# Reshaping a minibinder against a YokE-like PH domain

The target is a YokE-like PH domain-containing protein from Actinomycetota, possibly just one domain of it: MEYDDGLIACASDELVIRRYSLLLRPRRIAYAEIRRVTKVQLRGLQKWRIWGGDVRHWFNFDARRPDKQVALVLDVGKHVKPTITPDDPQHVVDVLRRHGIEVSEPA

The starting design is a helical minibinder of 94 residues: NELEKIKAWLAILEEALEDLEENPDITKDTLKEAFKVLEEFASETGLPDEEIRSLFKQMKRVNGTDPSAKKKFRKIVKVMIRKLKEMIARLEAQ

Co-folded model of the target and the binder:
């Protein structure tokens, strides 16, 4: 386990997002499925939520999200983009980059 | 746009059906919290009709000892999926 903050985990071959689905089930996304990641300020997203989403973003359930600043938006080639706020976003970014994933920074 | 939002919710609901099949120990509290999310979505999209309102009323009456909570939630999800598919067909025909 290269990273694990209780909700977001970086395993050997996959990203694990706990409490993700409508029924709060985890989602496992192989690093190979991630097309790109965008690092943004959470407050820069007009419709961020503790859980759920809109047309562009679906947030896992994180009761501490109001205290977070940085979000990672995952492009997995589908209509809905999983959106997460790890406790240590730079550590997750470093892991994703080591697995060949492009991570875009805000301007 | 509205069409992309409806398609995204269709995908979320279809995943929920899979979760119900694969995870028999999903708690009633989880189902009740998920139901609140479905109510908000239905209200925002203008989805409620008499069928959905009746099912929502039945689900609101579920308490912690009701063994039919999962069955009622599954029915709601199936009906919502059908109605979202109908909405998609209408919007794409325009």
């Amino acid at each position: 386990m290269e990273y694990d903050d209780g909700l977001i985990a970086c395993a050997s071959d996959e990203l694990v997002i706990r409490r993700y689905s409508l029924l709060l089930r985890p989602r496992r996304i192989a690093y190979a499925e991630i097309r790109r990641v965008t690092k943004v300020q959470l407050r820069g997203l007009q419709k961020w939520r503790i859980w759920g989403g809109d047309v562009r973003h679906w947030f896992n359930f994180d009761a501490r999200r109001p205290d977070k600043q940085v979000a990672l938006v995952l492009d997995v080639g589908k209509h809905v983009k999983p959106t997460i706020t790890p406790d240590d976003p730079q550590h997750v970014v470093d892991v994703l980059r080591r697995h060949g994933i492009e991570v875009s920074e805000p301007a | 746009n509205e069409l992309e939002k409806i398609k995204a919710w269709l995908a979320i609901l279809e995943e929920a059906l899979e979760d119900l099949e694969e995870n028999p120990d999903i708690t009633k509290d989880t189902l009740k919290e998920a139901f609140k999310v479905l109510e908000e979505f239905a209200s925002e999209t203008g989805l409620p009709d008499e069928e959905i309102r009746s099912l929502f009323k039945q689900m609101k009456r579920v308490n912690g000892t009701d063994p039919s909570a999962k069955k009622k939630f599954r029915k709601i999800v199936k009906v919502m999926i059908r109605k979202l598919k109908e909405m998609i067909a209408r919007l794409e025909a325009q």

The site consists mostly of target loops. One presents Ser21, the hydrophobic pair Leu22 and Leu23, and positively charged Arg25 to the binder's first two helices and the loop joining them. The first helix also runs past the target's Val55 and Trp58, with His79 and Val80 nearby.

Every structure and outcome here comes from prediction, with no affinity measured. Each variant is compared with the best design so far, called the parent sequence, and all swaps are in the binder.

## 1. What happens with asparagine in place of Lys5 and tyrosine in place of Asn23?

Lys5 rests against the target's Val55, and Asn23 hydrogen-bonds to its Arg25. Computed binding goes up, and both swaps enter the parent sequence.

Asn5 hydrogen-bonds to the Val55 backbone, while Tyr23 lies against Arg25 without the old hydrogen bond. An aromatic ring can be a good partner for arginine's flat, charged end, but either swap could account for the gain.

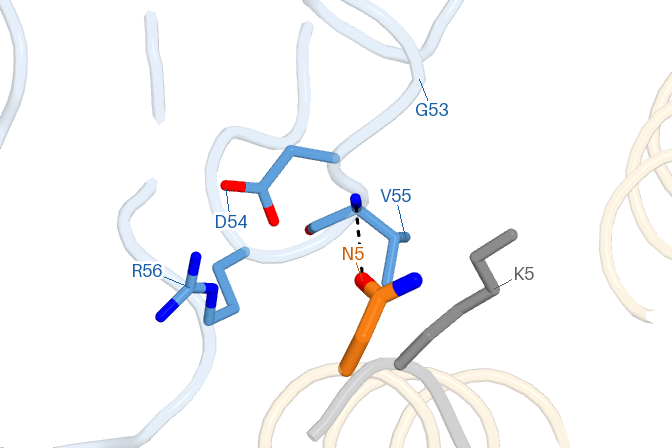
Asparagine in place of Lys5 near target Val55 and Arg56, with the old side chain gray, the new one orange and target residues blue. Dashes in these pictures mark polar contacts in a single prediction; the discussion ignores those that don't recur across predictions.

## 2. What about leucine in place of Ile12 and isoleucine in place of Leu38?

Both original residues touch the target's Leu22, and Ile12 also reaches its Trp58 and Val80. Here computed binding goes down.

Ile38 still meets Leu22, but Leu12 trades it for target Val55, and Asn5 loses its hydrogen bond. Leucine and isoleucine differ only in branching, so shape appears to matter beyond hydrophobicity.

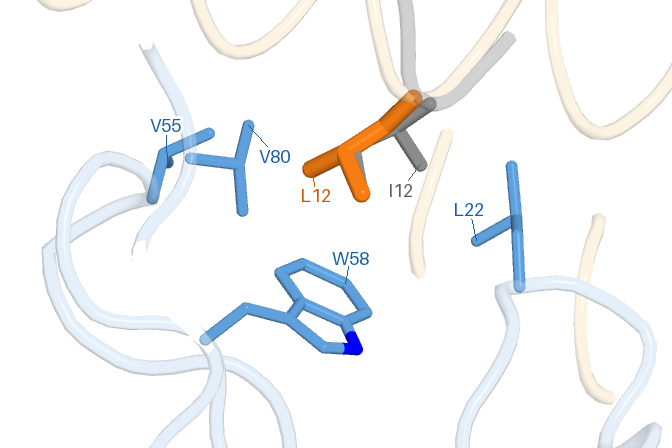
Leucine in place of Ile12, with target Leu22, Val55, Trp58 and Val80.

## 3. How do valine in place of Tyr23 and histidine in place of Glu44 fare?

Tyr23 leans on the target's Arg25, whereas Glu44 only grazes the target. This pair sends computed binding sharply down.

Val23 still touches Arg25, and His44 has no lasting contact. Losing the broad tyrosine ring is the likelier cause, though the variant does not isolate it.

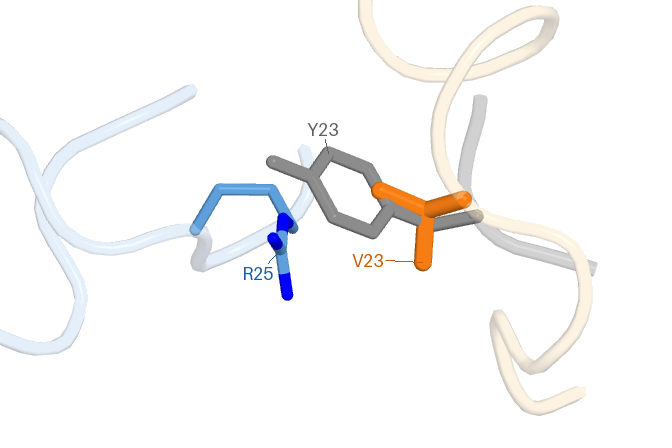
Valine in place of Tyr23, beside target Arg25.

## 4. What does tryptophan do in place of both Asn1 and Tyr23?

Asn1 brushes the target's Arg56, and Tyr23 sits against its Arg25. Computed binding goes down a long way.

Trp1 finds no stable partner, while Trp23 touches target Leu23 as well as Arg25. The larger ring may fit poorly, but the contacts do not clearly explain the loss.

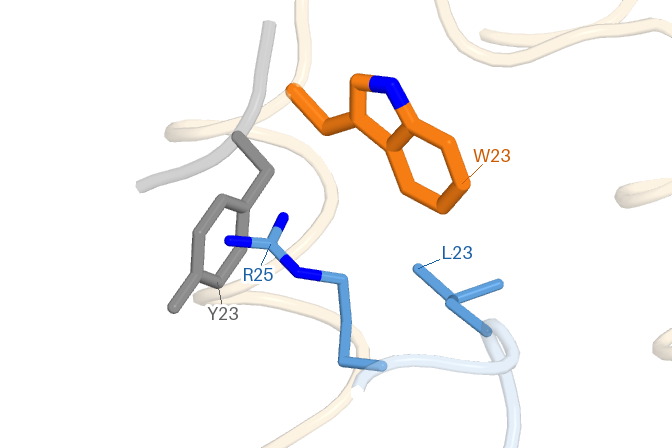
Tryptophan in place of Tyr23, with target Leu23 and Arg25.

## 5. What comes of tyrosine in place of Phe73?

Phe73 reaches from the fourth helix to the target's Leu23. With this single swap, computed binding goes down.

Tyr73 keeps that contact, but others rearrange, and the binder's Trp9 loses target Trp58. The added hydroxyl may be awkward in hydrophobic surroundings.

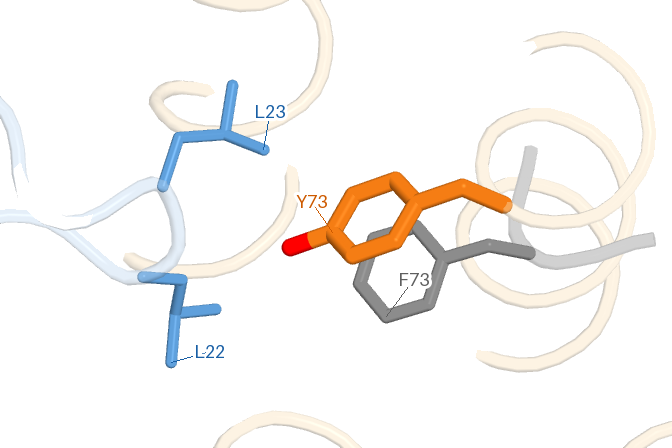
Tyrosine in place of Phe73, near target Leu22 and Leu23.

## 6. How does glutamate fare in place of Ala11?

Ala11, on the first helix, has no consistent contact with the target. Computed binding goes up, so Glu11 joins the parent sequence.

Glu11 lies against the target's His79 and Val80 and hydrogen-bonds to the backbone of both. The longer, polar side chain probably anchors a loop that alanine cannot reach.

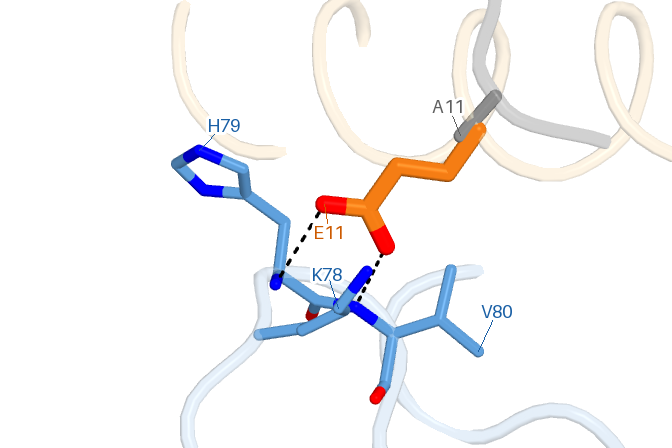
Glutamate in place of Ala11, with target Lys78, His79 and Val80.

## 7. What about tyrosine in place of Val37?

Val37, on the second helix, touches the target's Leu22 and Trp58. Computed binding holds about level, and the parent sequence keeps valine.

Tyr37 retains both partners, adds target Trp51 and hydrogen-bonds to the backbone of target Gly53. The cost of accommodating the ring may offset these extra contacts.

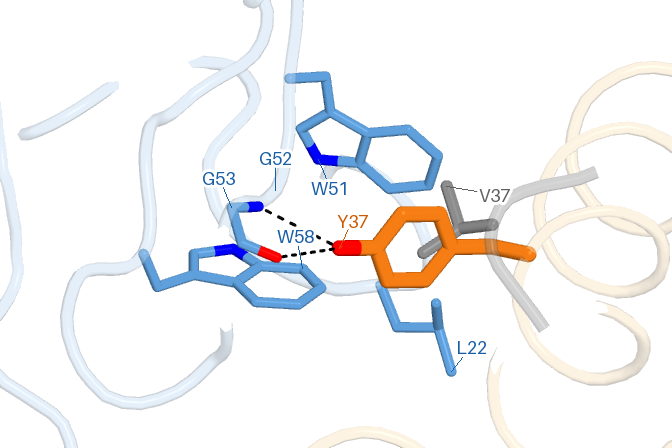
Tyrosine in place of Val37, among target Leu22, Trp51, Gly53 and Trp58.

## 8. What follows from glutamine in place of Tyr23 and phenylalanine in place of Leu38?

Tyr23 meets the target's Arg25, and Leu38 its Leu22. Computed binding goes down steeply.

Both replacements keep those partners, but the binder's Ala34 loses Leu22. Phenylalanine may crowd that spot, glutamine may be a poor substitute for a ring, or both.

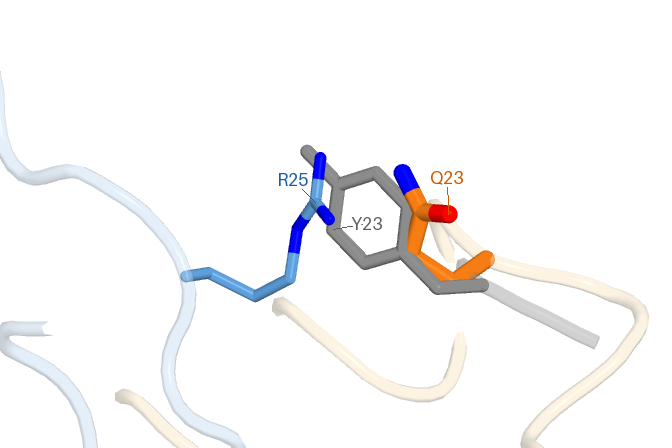
Glutamine in place of Tyr23, beside target Arg25.

## 9. What happens with serine in place of Ala8 and methionine in place of Ile12?

Ala8 nestles among the target's Val55, Arg56 and His79, while Ile12 bridges its Leu22, Trp58 and Val80. The variant takes computed binding far down.

Ser8 keeps only Val55, and Met12 lets go of Leu22. This face of the first helix seems to need a close nonpolar fit, which either a hydroxyl or a longer, flexible chain could disturb.

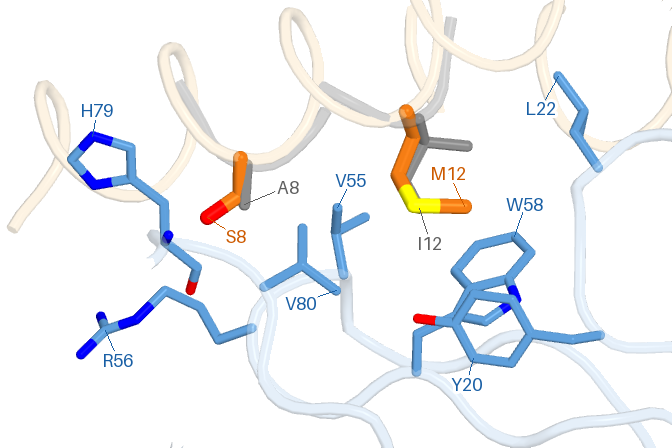
Methionine in place of Ile12 and serine in place of Ala8, with target Leu22, Val55, Arg56, Trp58, His79 and Val80.

## 10. What does histidine do in place of Leu20?

Leu20, late in the first helix, rests on the target's Leu23. Computed binding goes down markedly.

His20 instead hydrogen-bonds to target Arg25, and the binder shifts on the site. The new bond apparently cannot repay the loss of a hydrophobic contact that helps seat the helix.

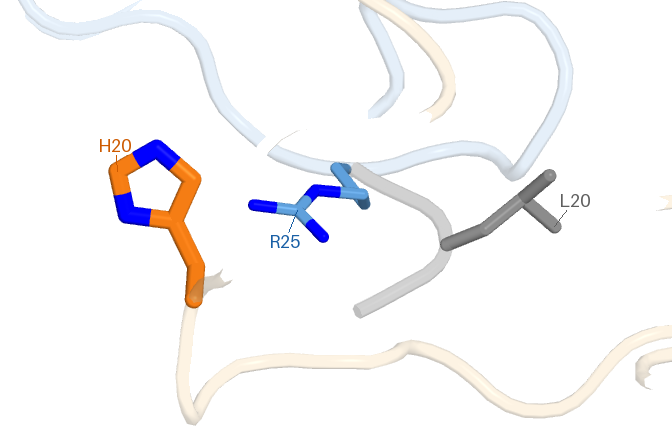
Histidine in place of Leu20 near target Arg25, with the old binder overlaid on the new pose.

## 11. How do leucine in place of Asn1 and glutamine in place of Leu38 fare?

Asn1 skims the target's Arg56, and Leu38 touches its Leu22. Together the swaps bring computed binding down.

Leu1 remains peripheral, while Gln38 leaves Leu22 for target Trp51. Thinning the hydrophobic cover around Leu22 is the more plausible cause.

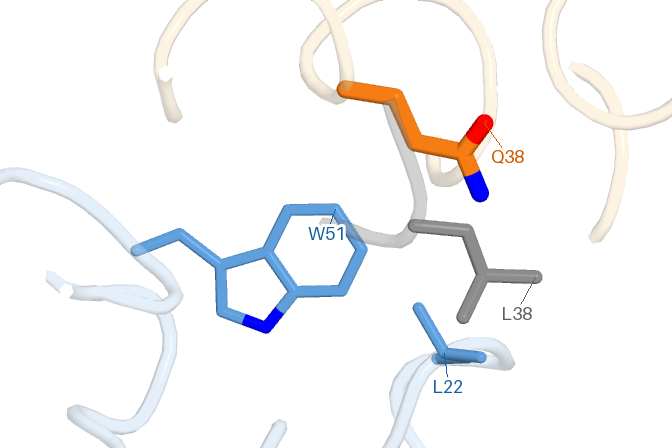
Glutamine in place of Leu38 near target Leu22 and Trp51, with the old binder overlaid on the new pose.

## 12. What about methionine in place of Leu38 and glycine in place of Glu44?

Leu38 contacts the target's Leu22, and Glu44 just brushes its Gly53. Computed binding is essentially unchanged, and neither swap is kept.

Met38 still reaches Leu22, while Gly44 has no regular partner. A flexible hydrophobic side chain seems able to do leucine's job here.

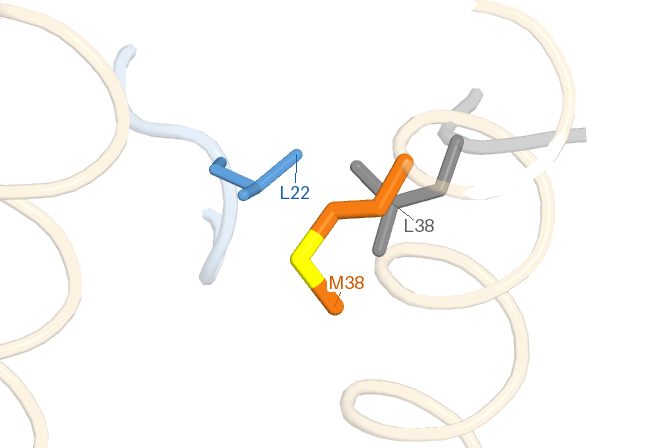
Methionine in place of Leu38, beside target Leu22.

## 13. What comes of phenylalanine in place of Ala16 and leucine in place of Val37?

Both original residues border the target's Leu22, and Val37 also touches its Trp58. Computed binding goes down by a wide margin.

Phe16 contacts target Leu22 and Leu23, while Leu37 exchanges its old partners for target Trp51. The added bulk probably overfills the space around Leu22, though each swap's share is unknown.

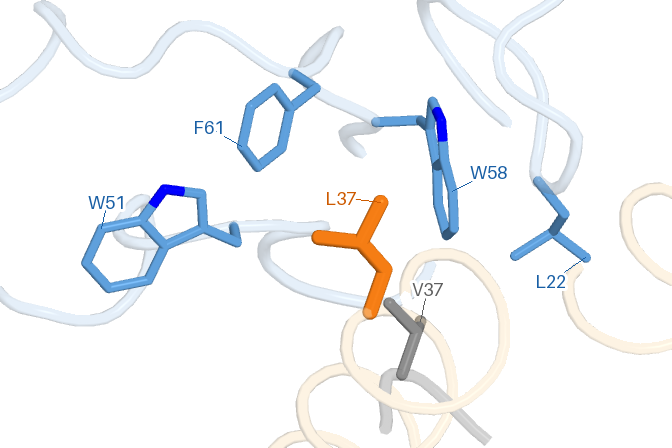
Leucine in place of Val37, with target Leu22, Trp51, Trp58 and Phe61.

## 14. What follows from glutamate in place of Thr30 and arginine in place of Glu44?

On the second helix, Thr30 touches the target's Leu23 and Leu24, and Glu44 grazes its Gly53. Computed binding goes up, and the parent sequence takes both swaps.

Glu30 forms a salt bridge with target Arg25, and the binder's Asp25 now does too. Arg44 makes no persistent contact, so negative charge around Arg25 is the likelier explanation, although the swaps are not tested separately.

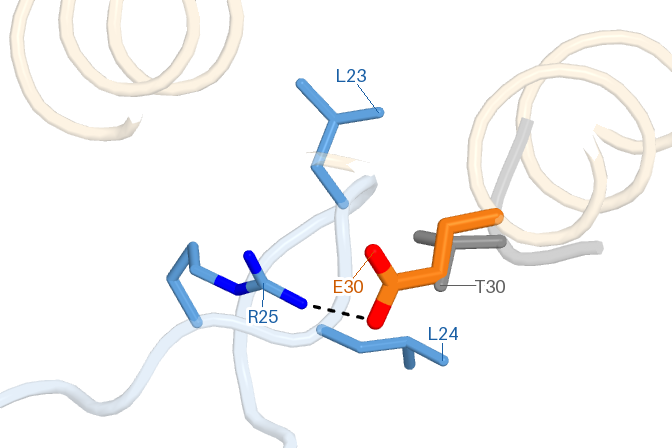
Glutamate in place of Thr30, with target Leu23, Leu24 and Arg25.

## 15. What happens with methionine in place of Glu33 and lysine in place of Arg82?

Neither Glu33, on the second helix, nor Arg82, on the fourth, reliably touches the target. Computed binding stays about the same, and the parent sequence stands.

Met33 reaches the target's Leu24, Trp51 and Phe61, while Lys82 stays out of the interface. The contacts do not explain why the extra hydrophobic packing brings no gain.

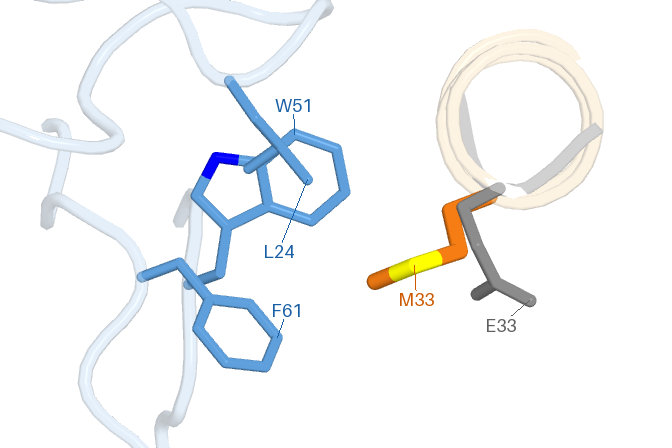
Methionine in place of Glu33, with target Leu24, Trp51 and Phe61.

## 16. How do aspartate in place of Trp9 and leucine in place of Tyr23 fare?

Trp9 spans the target's Ile50, Val55 and Trp58, and Tyr23 flanks its Arg25. Computed binding goes sharply down.

Asp9 scarcely reaches Val55. The new leucine touches Arg25, but the binder's Asp25 loses its salt bridge. Uncovering a hydrophobic patch and loosening the hold on Arg25 could both contribute.

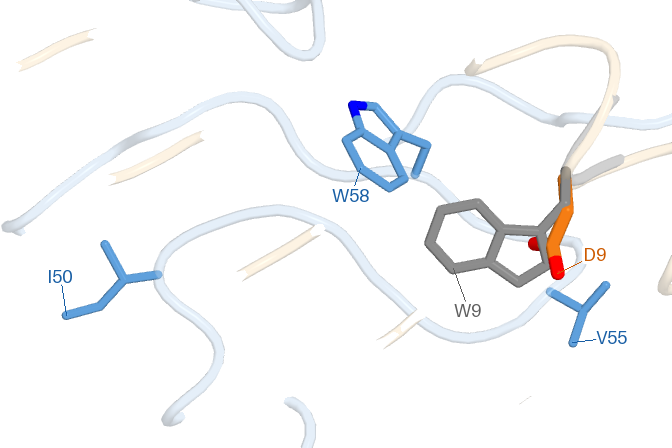
Aspartate in place of Trp9, with target Ile50, Val55 and Trp58.

## 17. What about serine in place of Glu11 and aspartate in place of Tyr23?

Glu11 hydrogen-bonds to the target backbone at His79 and Val80, while Tyr23 lies along target Arg25. These swaps drive computed binding far down.

Ser11 only skims Val80, Asp23 has no lasting contact, and Asp25 loses its salt bridge. Serine is probably too short, and negative charge near Arg25 seems to need suitable geometry to pair with it.

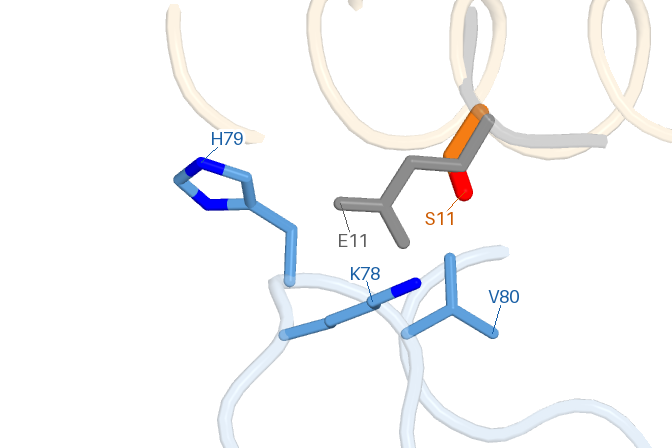
Serine in place of Glu11, with target Lys78, His79 and Val80.

## 18. What does leucine do in place of Lys32?

Lys32, on the second helix, has no regular partner on the target. Computed binding hardly moves, so lysine stays.

Leu32 finds no partner either, which probably explains the indifference.

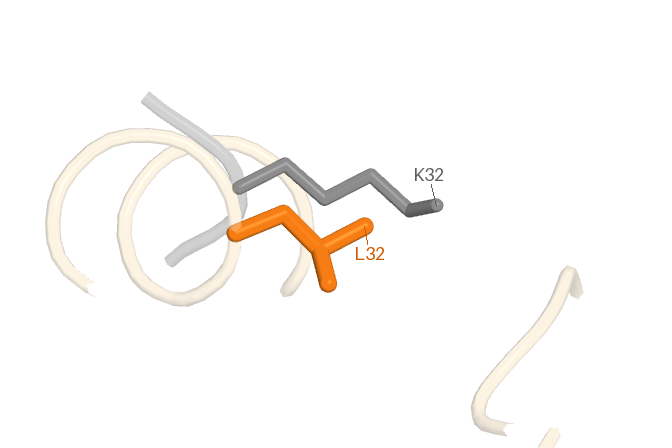
Leucine in place of Lys32, with no target residue near enough to draw.

## 19. What comes of threonine in place of Asp19 and lysine in place of Leu38?

Asp19 hydrogen-bonds to the target's Ser21 and touches its Arg25, while Leu38 meets its Leu22. Computed binding goes down heavily.

Thr19 makes a backbone hydrogen bond with Arg25 but gives up Ser21, and Lys38 drops out of the interface. The lost polar link, the lost hydrophobic contact or both may be responsible.

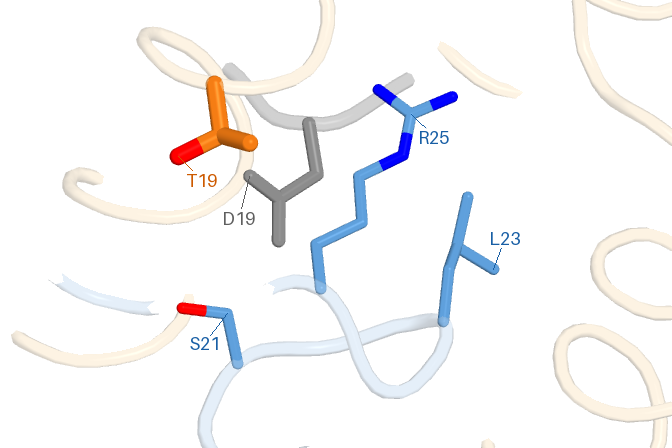
Threonine in place of Asp19, with target Ser21, Leu23 and Arg25.

## The resulting design

The overall best is variant 14, carrying Asn5, Glu11, Tyr23, Glu30 and Arg44. Its computed binding is far above that of the start, and its interface is predicted with confidence.

Its sequence is: NELENIKAWLEILEEALEDLEEYPDITKDELKEAFKVLEEFASRTGLPDEEIRSLFKQMKRVNGTDPSAKKKFRKIVKVMIRKLKEMIARLEAQ

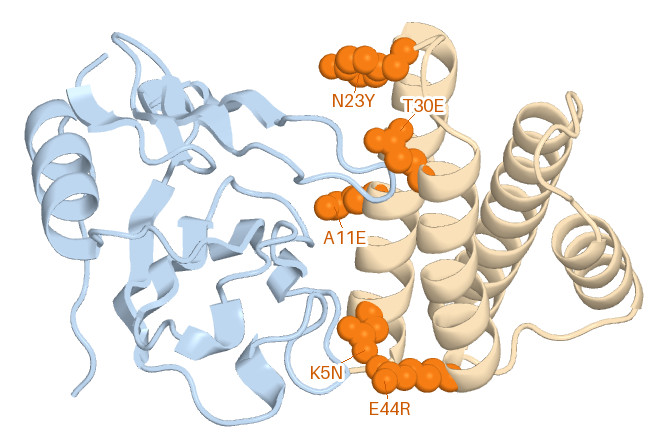
The final complex, with the target pale blue, the binder pale orange and side chains that differ from the start as orange spheres.

## What this target wants from a binder

The predictions favor a snug hydrophobic seat for the target's Leu22 and Leu23. The binder's Ile12, Ala16, Ala34, Val37 and Leu38 surround the first, and its Leu20, Ile26 and Phe73 meet the second. Methionine at 38 and tyrosine at 37 appear tolerated. On the first helix, small Ala8 fits close to target Val55, while broad Trp9 covers target Ile50, Val55 and Trp58.

Around that core, they favor well-placed polar groups: Glu11 for the target backbone at His79 and Val80, Asp19 for target Ser21, and Asp25 and Glu30 for target Arg25. Tyr23 also flanks that arginine, and every variant replacing it has much lower computed binding, though each carries a second swap.

They argue against polar replacements at binder positions 9, 20, 38 and 73, reshaping Ile12, and crowding position 16, with the caveat that only 20 and 73 are tested alone. Extra contacts toward the target's Trp51 bring no predicted benefit in these variants.